# Reshaping a minibinder against the UPF0235 protein CK551_01920

The target was the UPF0235 protein CK551_01920, from Planctomycetota.

Target sequence: MPKIALHPDGLVLSIRVQPGARKNSIHGVHDGALKVSVQAAPEDGKANDAIMELLKKSLSIKRNQIEMLSGQTSRNKKILIRELKLEELAQKIHTLI

Starting binder: GEEEEEEISIEEMLELIRILEENGLLQFDFEQASPEEQLRFLRTLRRNYPEMREMYRRRRRQQ

Folding the sequences together gives this model.
């Protein structure tokens, strides 16, 4: 289970990104961060867009519930998730890993 | 399951915030945050109170 932190606007996940992968997937936890692979090359806009879409679909939440807080140009990213309870987010993640 | 819903005192909320900071579970600096950010955080904390209350109770039992 990755570390889930609290923030004034919701919950925060740390993710570790593997760009240039064969497919977009969520595939485990490393050092408290959710491991995420994306096909897109490590260019800022395309990889980040793919990550946000993958998280939205995998967690079954709306686009306006997810924001990248930091790491726009890093493989280590922090993602804000709005309007979701800690228990709900933990359950959703548990089904993915 | 037969437990009544309890109001969180300000003192309990502040202690819970301290515990969260100690465990690396806050993604911001509460003491340095603006009053607006602090208020938004208290709403987030209240929204997740059942799980946070369990963490607080667990810490008390370890004393």
């Amino acid at each position: 289970m990755p570390k889930i932190a609290l923030h004034p606007d919701g919950l925060v996940l740390s993710i570790r990104v593997q760009p240039g992968a064969r497919k977009n997937s969520i595939h485990g936890v490393h050092d408290g961060a959710l491991k995420v692979s994306v096909q897109a090359a490590p260019e800022d806009g395309k990889a980040n867009d793919a990550i946000m879409e993958l998280l939205k679909k995998s967690l079954s939440i709306k686009r306006n519930q997810i924001e990248m807080l930091s790491g726009q140009t890093s493989r280590n990213k922090k993602i804000l998730i709005r309007e979701l309870k800690l228990e709900e987010l933990a359950q959703k993640i548990h089904t993915l890993i | 399951g037969e437990e009544e819903e309890e109001e969180i005192s300000i003192e309990e909320m502040l202690e819970l915030i301290r515990i969260l900071e100690e465990n690396g579970l806050l993604q911001f600096d509460f003491e340095q945050a603006s009053p607006e950010e602090q208020l938004r955080f208290l709403r987030t904390l209240r929204r997740n109170y059942p799980e946070m209350r369990e963490m607080y109770r667990r810490r008390r039992r370890q004393q």

All structures and binding changes described here came from computer prediction, and none was measured at the bench.

## Around the target's N-terminal loop

The first design made the swap F28Y, and predicted affinity fell sharply. In the binder's loop, F28 had rested against the target's P8, a natural pairing of an aromatic ring with a proline. With tyrosine, the binder could no longer be placed with confidence. The added hydroxyl may have been hard to accommodate, though there was no reliable structure to show why.

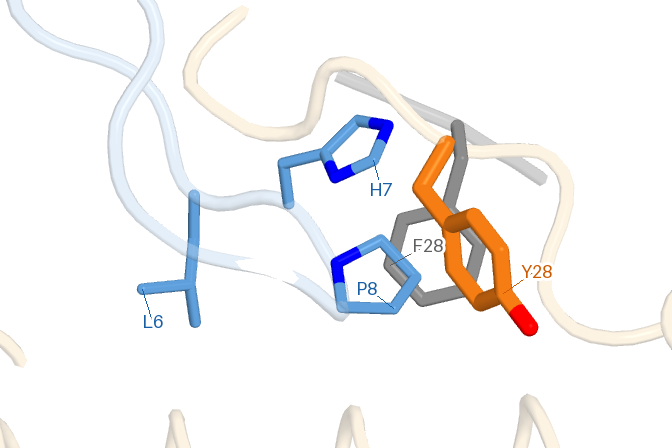
F28Y beside target residues L6, H7 and P8, with the old side chain in gray, the new one in orange and the target's residues in blue. The close-ups each come from a single predicted structure, whose polar contacts are dashed; only those that persist from model to model count as bonds in the text.

N23E, in the binder's first helix, gave a better predicted binder and became the best design so far. The asparagine had made no lasting contact, whereas the glutamate just brushed the target's K3. Binder T44 also settled against the target's L6. A negative charge near a lysine could plausibly have helped, although no salt bridge appeared.

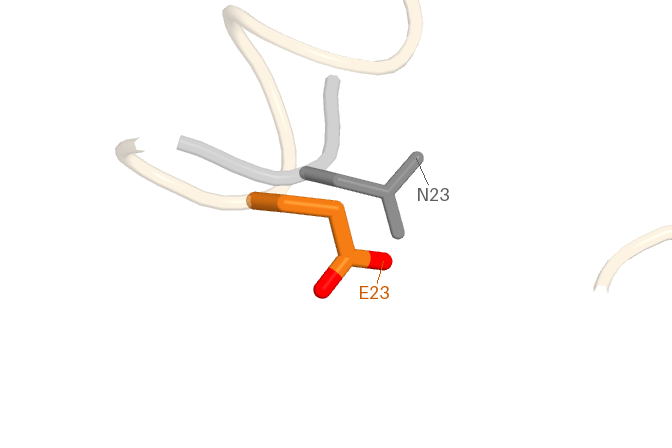
The N23E swap, with no target residue near enough to be drawn.

F41Y, in the second helix, was predicted to diminish binding and was dropped. Both rings lay against the target's L6, H7 and P8, but the surroundings adjusted. Binder L26 and L45 met target L6, and binder Q27 traded target K78 for L69. Binder T44 also lost its hydrogen bond to the backbone of target H7. A polar hydroxyl probably sat poorly in this largely nonpolar patch.

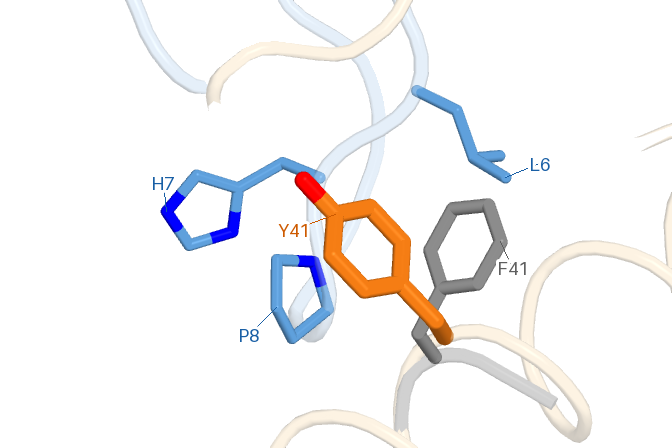
F41Y with the target's L6, H7 and P8.

The next design combined L26K, E37Y, T44R and E51Q, and its predicted affinity fell steeply. Binder L26 had grazed the target's A5 and L6, E37 had grazed P8, and E51 had lain against L86 and E87. T44 had been tucked against target L6, hydrogen bonding to the backbone of H7 and P8. No dependable binding arrangement remained. Long, charged side chains near the target's L6 were a plausible cause, but the swaps could not be judged separately.

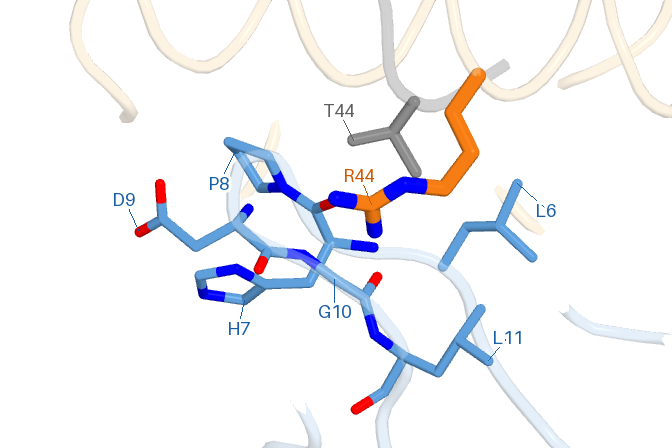
T44R, with the variant overlaid on the earlier design's pose, near the target's L6 through L11.

T44V alone was predicted to boost binding, and it joined E23 in the best design so far. Valine is about the size of threonine, with a methyl in place of the hydroxyl. It gave up the hydrogen bonds to the target's backbone and only lightly touched L6, H7, P8 and G10, while binder Q27 picked up target A5. A small nonpolar group apparently suited this spot better, perhaps because those bonds had not repaid the cost of shielding a hydroxyl from water.

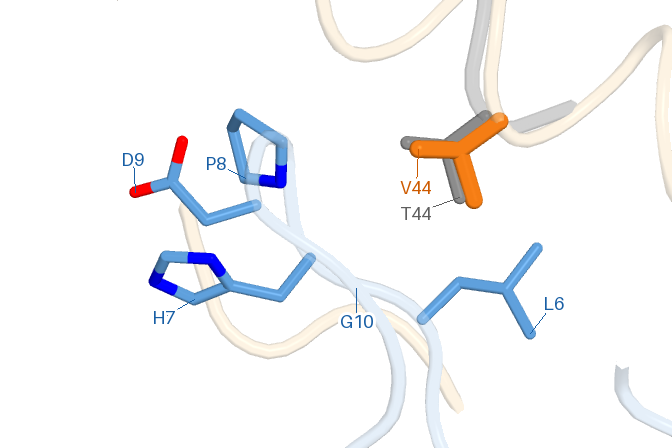
T44V alongside target residues L6, H7, P8, D9 and G10.

## The second helix and the target's C-terminal region

N48L made a much poorer predicted binder. N48, in the binder's second helix, had leaned on the target's L86 and hydrogen bonded to its backbone. Leucine, whose side chain cannot form such a bond, found no stable contact. The binder shifted, with its Q27 leaving target A5 and its R47 leaving target K85. This suggested that the asparagine helped hold the helix in position.

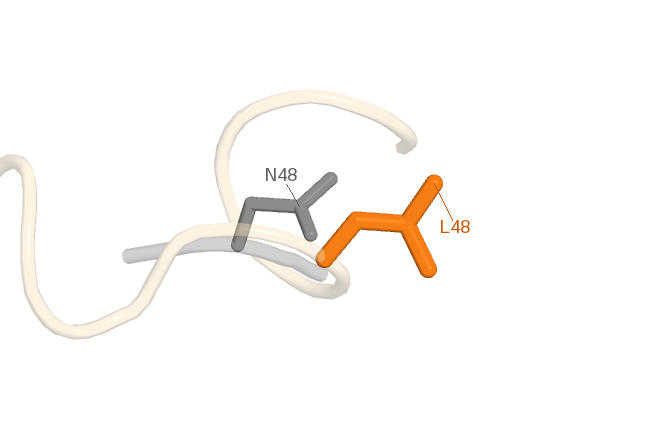
N48L, with the old binder overlaid on the new pose and no target residue close enough to draw.

With G24Q, L25I, F41L and N48G together, predicted affinity again dropped a long way. Binder G24 had skimmed the target's K3 and A5, while L25 had pressed on both and formed a backbone hydrogen bond with target L6. F41 had covered the target's L6 to P8, and N48 had held L86. The binder now sat differently, and none of the replacements kept a consistent contact. Losing the asparagine may have contributed, but the loop swaps could have mattered too.

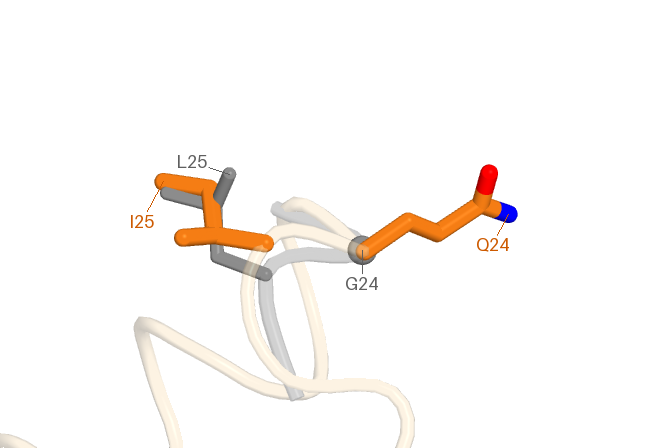
L25I and G24Q, with the old binder overlaid on the new pose and no target residue within drawing range.

Q27M, F41D, R47Q and E51S were jointly predicted to diminish binding severely. Q27, in the binder's loop, had reached the target's A5, H7, V12 and K78 and bonded backbone to backbone with L6. Binder R47 had touched target K85, and E51 had touched target L86. The new complex was too uncertain to interpret. Putting aspartate where F41 had covered the target's L6 and P8 looked chemically costly, though it was not tested alone.

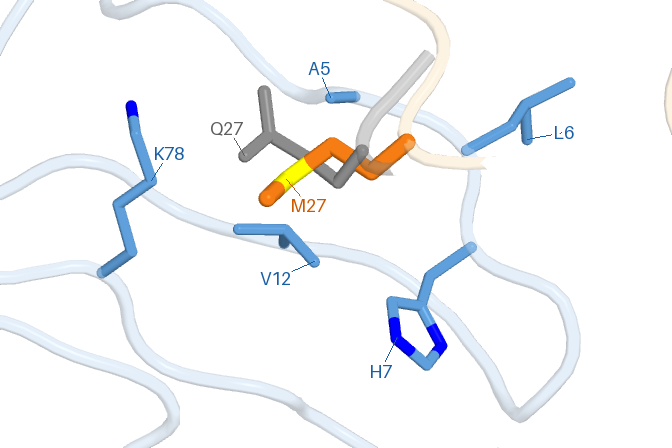
Q27M with the target's A5, L6, H7, V12 and K78.

## Contacts along the target's strands and loops

Q27D left predicted affinity about level, so the best design so far kept its glutamine. Aspartate preserved the backbone bond to the target's L6 and the contact with V12, and it formed a salt bridge with K78. The shorter side chain no longer lay on target A5 or H7, although binder F28 now reached H7. The new charge pairing may simply have offset the lost packing.

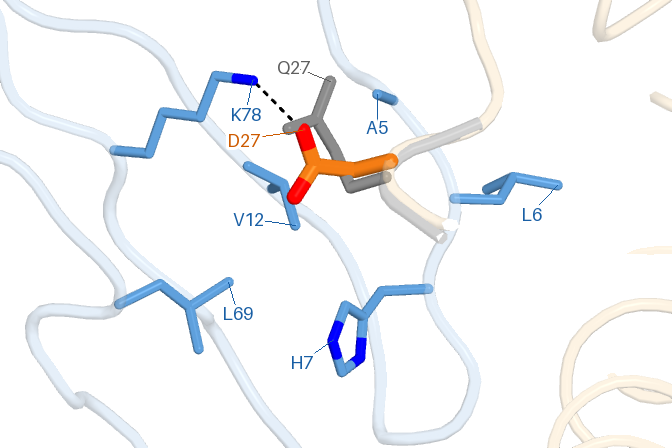
Q27D among target residues A5, L6, H7, V12, L69 and K78.

Predicted affinity fell with N48R, and the swap was not kept. Instead of bonding to the backbone of target L86, arginine bonded to that of L84 and lay against L11. The binder moved, losing the contacts of its F41 with target H7 and its R47 with target K85. Arginine did less harm than leucine, perhaps because it could still donate a hydrogen bond, but it seemed too long to preserve the asparagine's geometry.

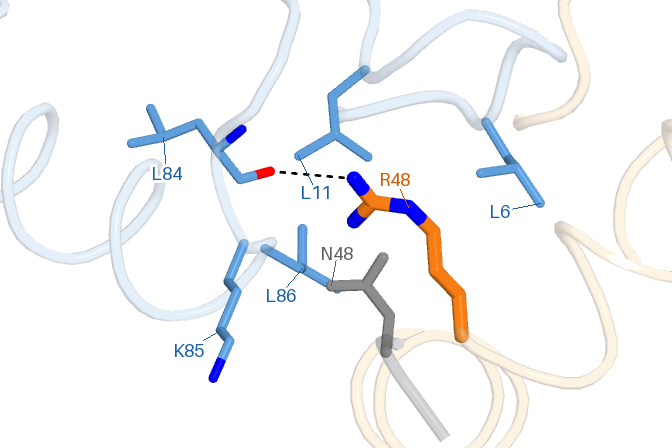
N48R near the target's L6, L11, L84, K85 and L86.

A design carrying Q27F, F41L, V44T and M52V was a poorer predicted binder. F27 kept the backbone bond to the target's L6 and spread over V12, L69 and K78. L41 covered the same target residues as phenylalanine had, and binder L26 gained contact with target L6. T44 restored its bonds to the target's backbone, while the shorter V52 scarcely reached the target's L6, on which methionine had rested. Undoing T44V and loosening position 52 were both possible causes.

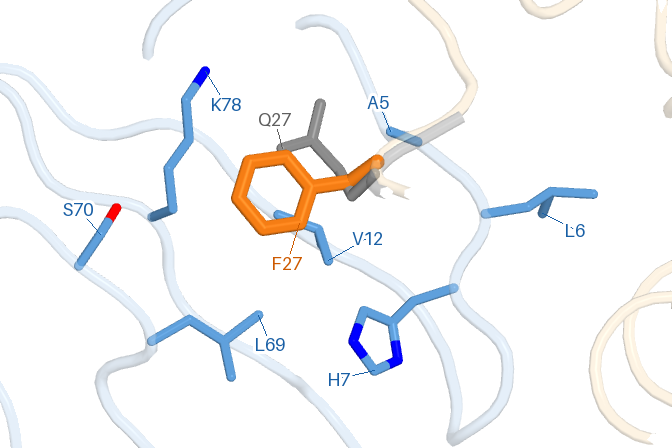
Q27F with target residues A5, L6, H7, V12, L69, S70 and K78.

E51V made little difference to predicted binding and was set aside. E51, in the binder's second helix, had rested on the target's L86 with its negative charge close to that of target E87. Valine removed that pairing of like charges, but it lay against E87 instead of L86, and binder N48 lost its packing on L86 too. Any electrostatic relief may have been cancelled by a looser fit.

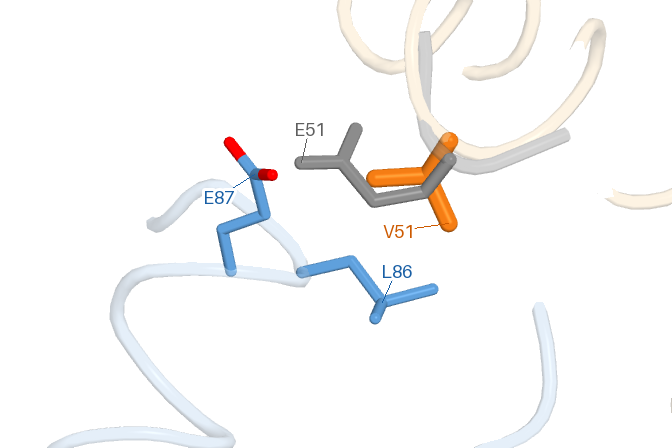
E51V beside the target's L86 and E87.

Q27D, A33G, F41L and R61A came next. Predicted affinity rose, and all four were carried into the best design so far. D27 again formed a salt bridge with the target's K78, and L41 took over the packing on target L6, H7 and P8. Binder L26 closed onto target L6, while binder R47 let go of target K85. Positions 33 and 61 had no regular contact with the target before or after. Since Q27D alone had been neutral, the gain could not simply be credited to the salt bridge, and its source remained unclear.

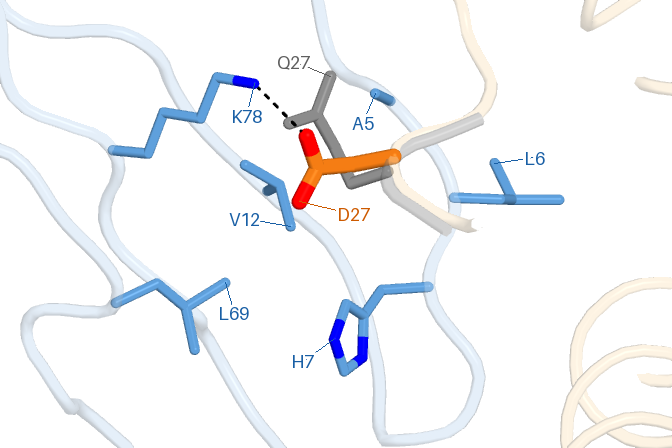
Q27D with the target's A5, L6, H7, V12, L69 and K78 around it.

## The rim and center of the interface

P50R, in the binder's second helix, left predicted binding essentially unchanged and was not adopted. Neither proline nor arginine engaged the target consistently. A positive charge might have paired with the target's nearby E87, but no such contact formed.

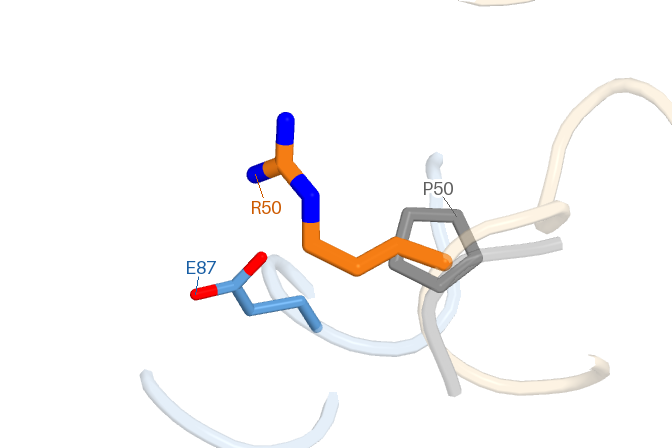
P50R and the target's E87.

The combination of I17V, E23M, D27E and V44T was predicted to diminish binding. Binder position 17 stayed clear of the target, M23 brushed target K3 as glutamate had, and E27 kept the salt bridge to target K78 while adding contact with A5. V44 had by now been resting on the target's L6, whereas threonine turned to G10 and the backbone of P8. Binder L26 also left target L6, although binder E51 and M52 gained contact with target E87 and L86, respectively. This design reversed one favorable swap and removed the charge added by another, so either could have contributed.

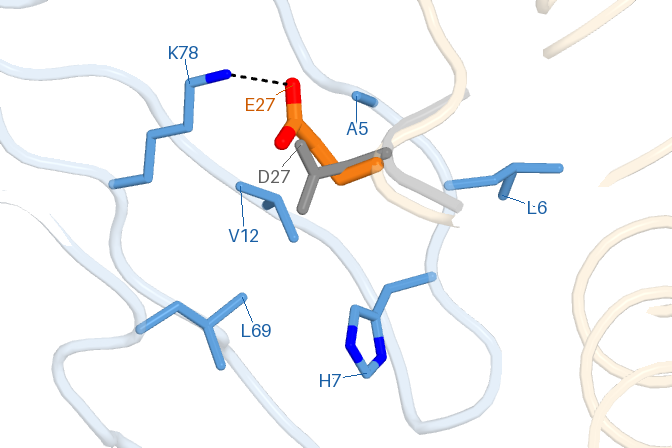
D27E near target residues A5, L6, H7, V12, L69 and K78.

F28V lowered predicted affinity, and phenylalanine stayed. Valine still touched the target's P8, and binder R47 regained target K85, so the contacts alone did not account for the decline. A small branched side chain probably covered the proline less well than a flat ring. Together with F28Y, this pointed to a need for a broad, wholly nonpolar face.

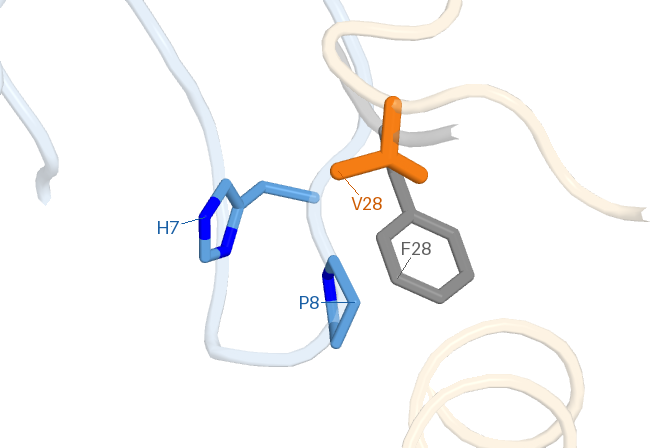
F28V beside the target's H7 and P8.

Reverting position 41 with L41F gave a comparable predicted binder, and leucine was retained. Both side chains packed on the target's L6, H7 and P8. With phenylalanine, binder D27 reached target H7 and binder L26 lost target L6. The site evidently accepted either hydrophobic shape, which made F41L an unlikely sole source of the earlier gain.

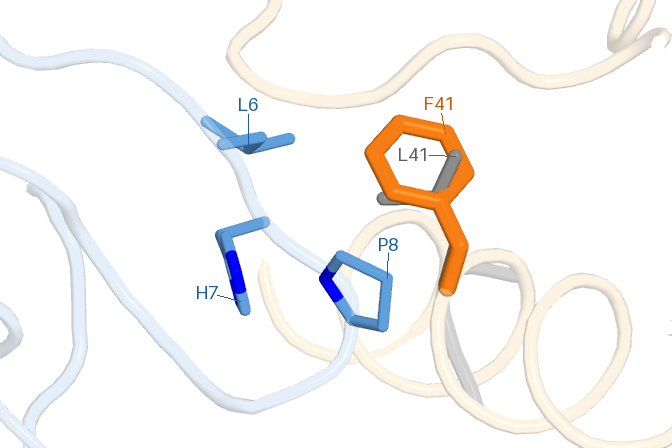
L41F with target residues L6, H7 and P8.

D27E by itself had no appreciable effect on predicted affinity, so aspartate remained. The longer glutamate added contact with the target's A5 and kept the backbone bond to L6, the packing on V12 and the salt bridge to K78. Its neutrality suggested that the other swaps had caused the decline when it was combined with I17V, E23M and V44T.

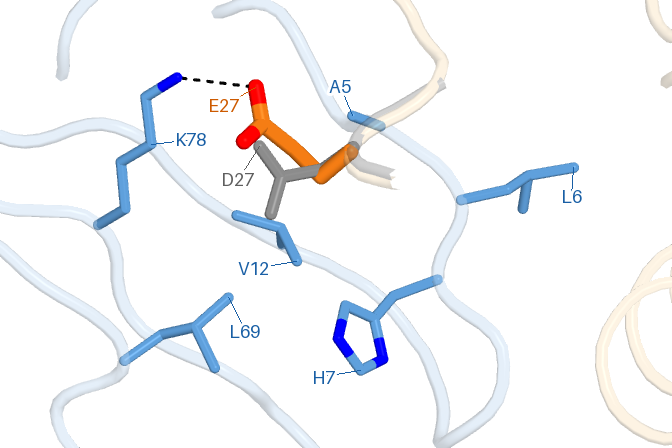
D27E among the target's A5, L6, H7, V12, L69 and K78.

E51A was predicted to boost binding and became the best design so far. Like valine, alanine removed the negative charge next to the target's E87, but it also stayed against L86. Binder M52 now reached target L86 as well, and binder E23 formed a backbone hydrogen bond with target K3. Alanine's small size and fondness for helices may have let it relieve the repulsion without disturbing the fit, although valine had been tried in an earlier background.

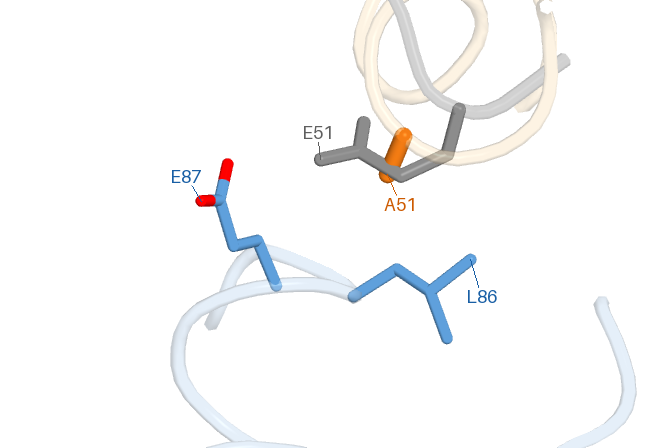
E51A beside target residues L86 and E87.

## The finished design

The best design overall carried N23E, Q27D, A33G, F41L, T44V, E51A and R61A. It was a far better predicted binder than the starting sequence, and its interface was modelled with confidence.

Final binder: GEEEEEEISIEEMLELIRILEEEGLLDFDFEQGSPEEQLRLLRVLRRNYPAMREMYRRRRAQQ

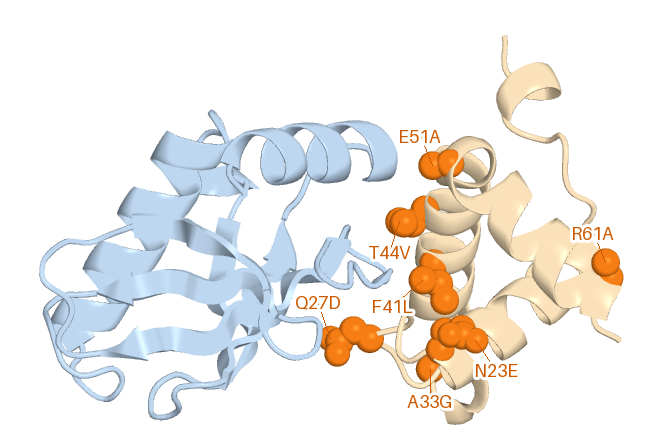
The whole final complex, with the target in pale blue, the binder in pale orange and side chains that differ from the start as orange spheres.

## What this target wants from a binder

The predictions favored a nonpolar cradle for the target's L6 to P8. Binder L20, L26, L41, L45 and M52 gathered around target L6, with leucine or phenylalanine serving equally well at 41 and valine preferred to threonine at 44. Target P8 was best covered by phenylalanine at binder position 28, with binder R40 alongside forming a salt bridge to target D9.

Polar contacts appeared to position that cradle. The backbones of binder residues 25 and 27 bonded to target L6, and glutamine, aspartate and glutamate all performed similarly at 27. Glutamate was favored over asparagine at 23, near target K3. At the target's L86, the predictions preferred binder N48 for its hydrogen bond to the backbone, and a small, uncharged alanine at 51.

They argued against tyrosine at binder positions 28 and 41, shrinking F28 to valine, replacing N48 with leucine or arginine, and leaving an acidic side chain at 51 next to the target's E87.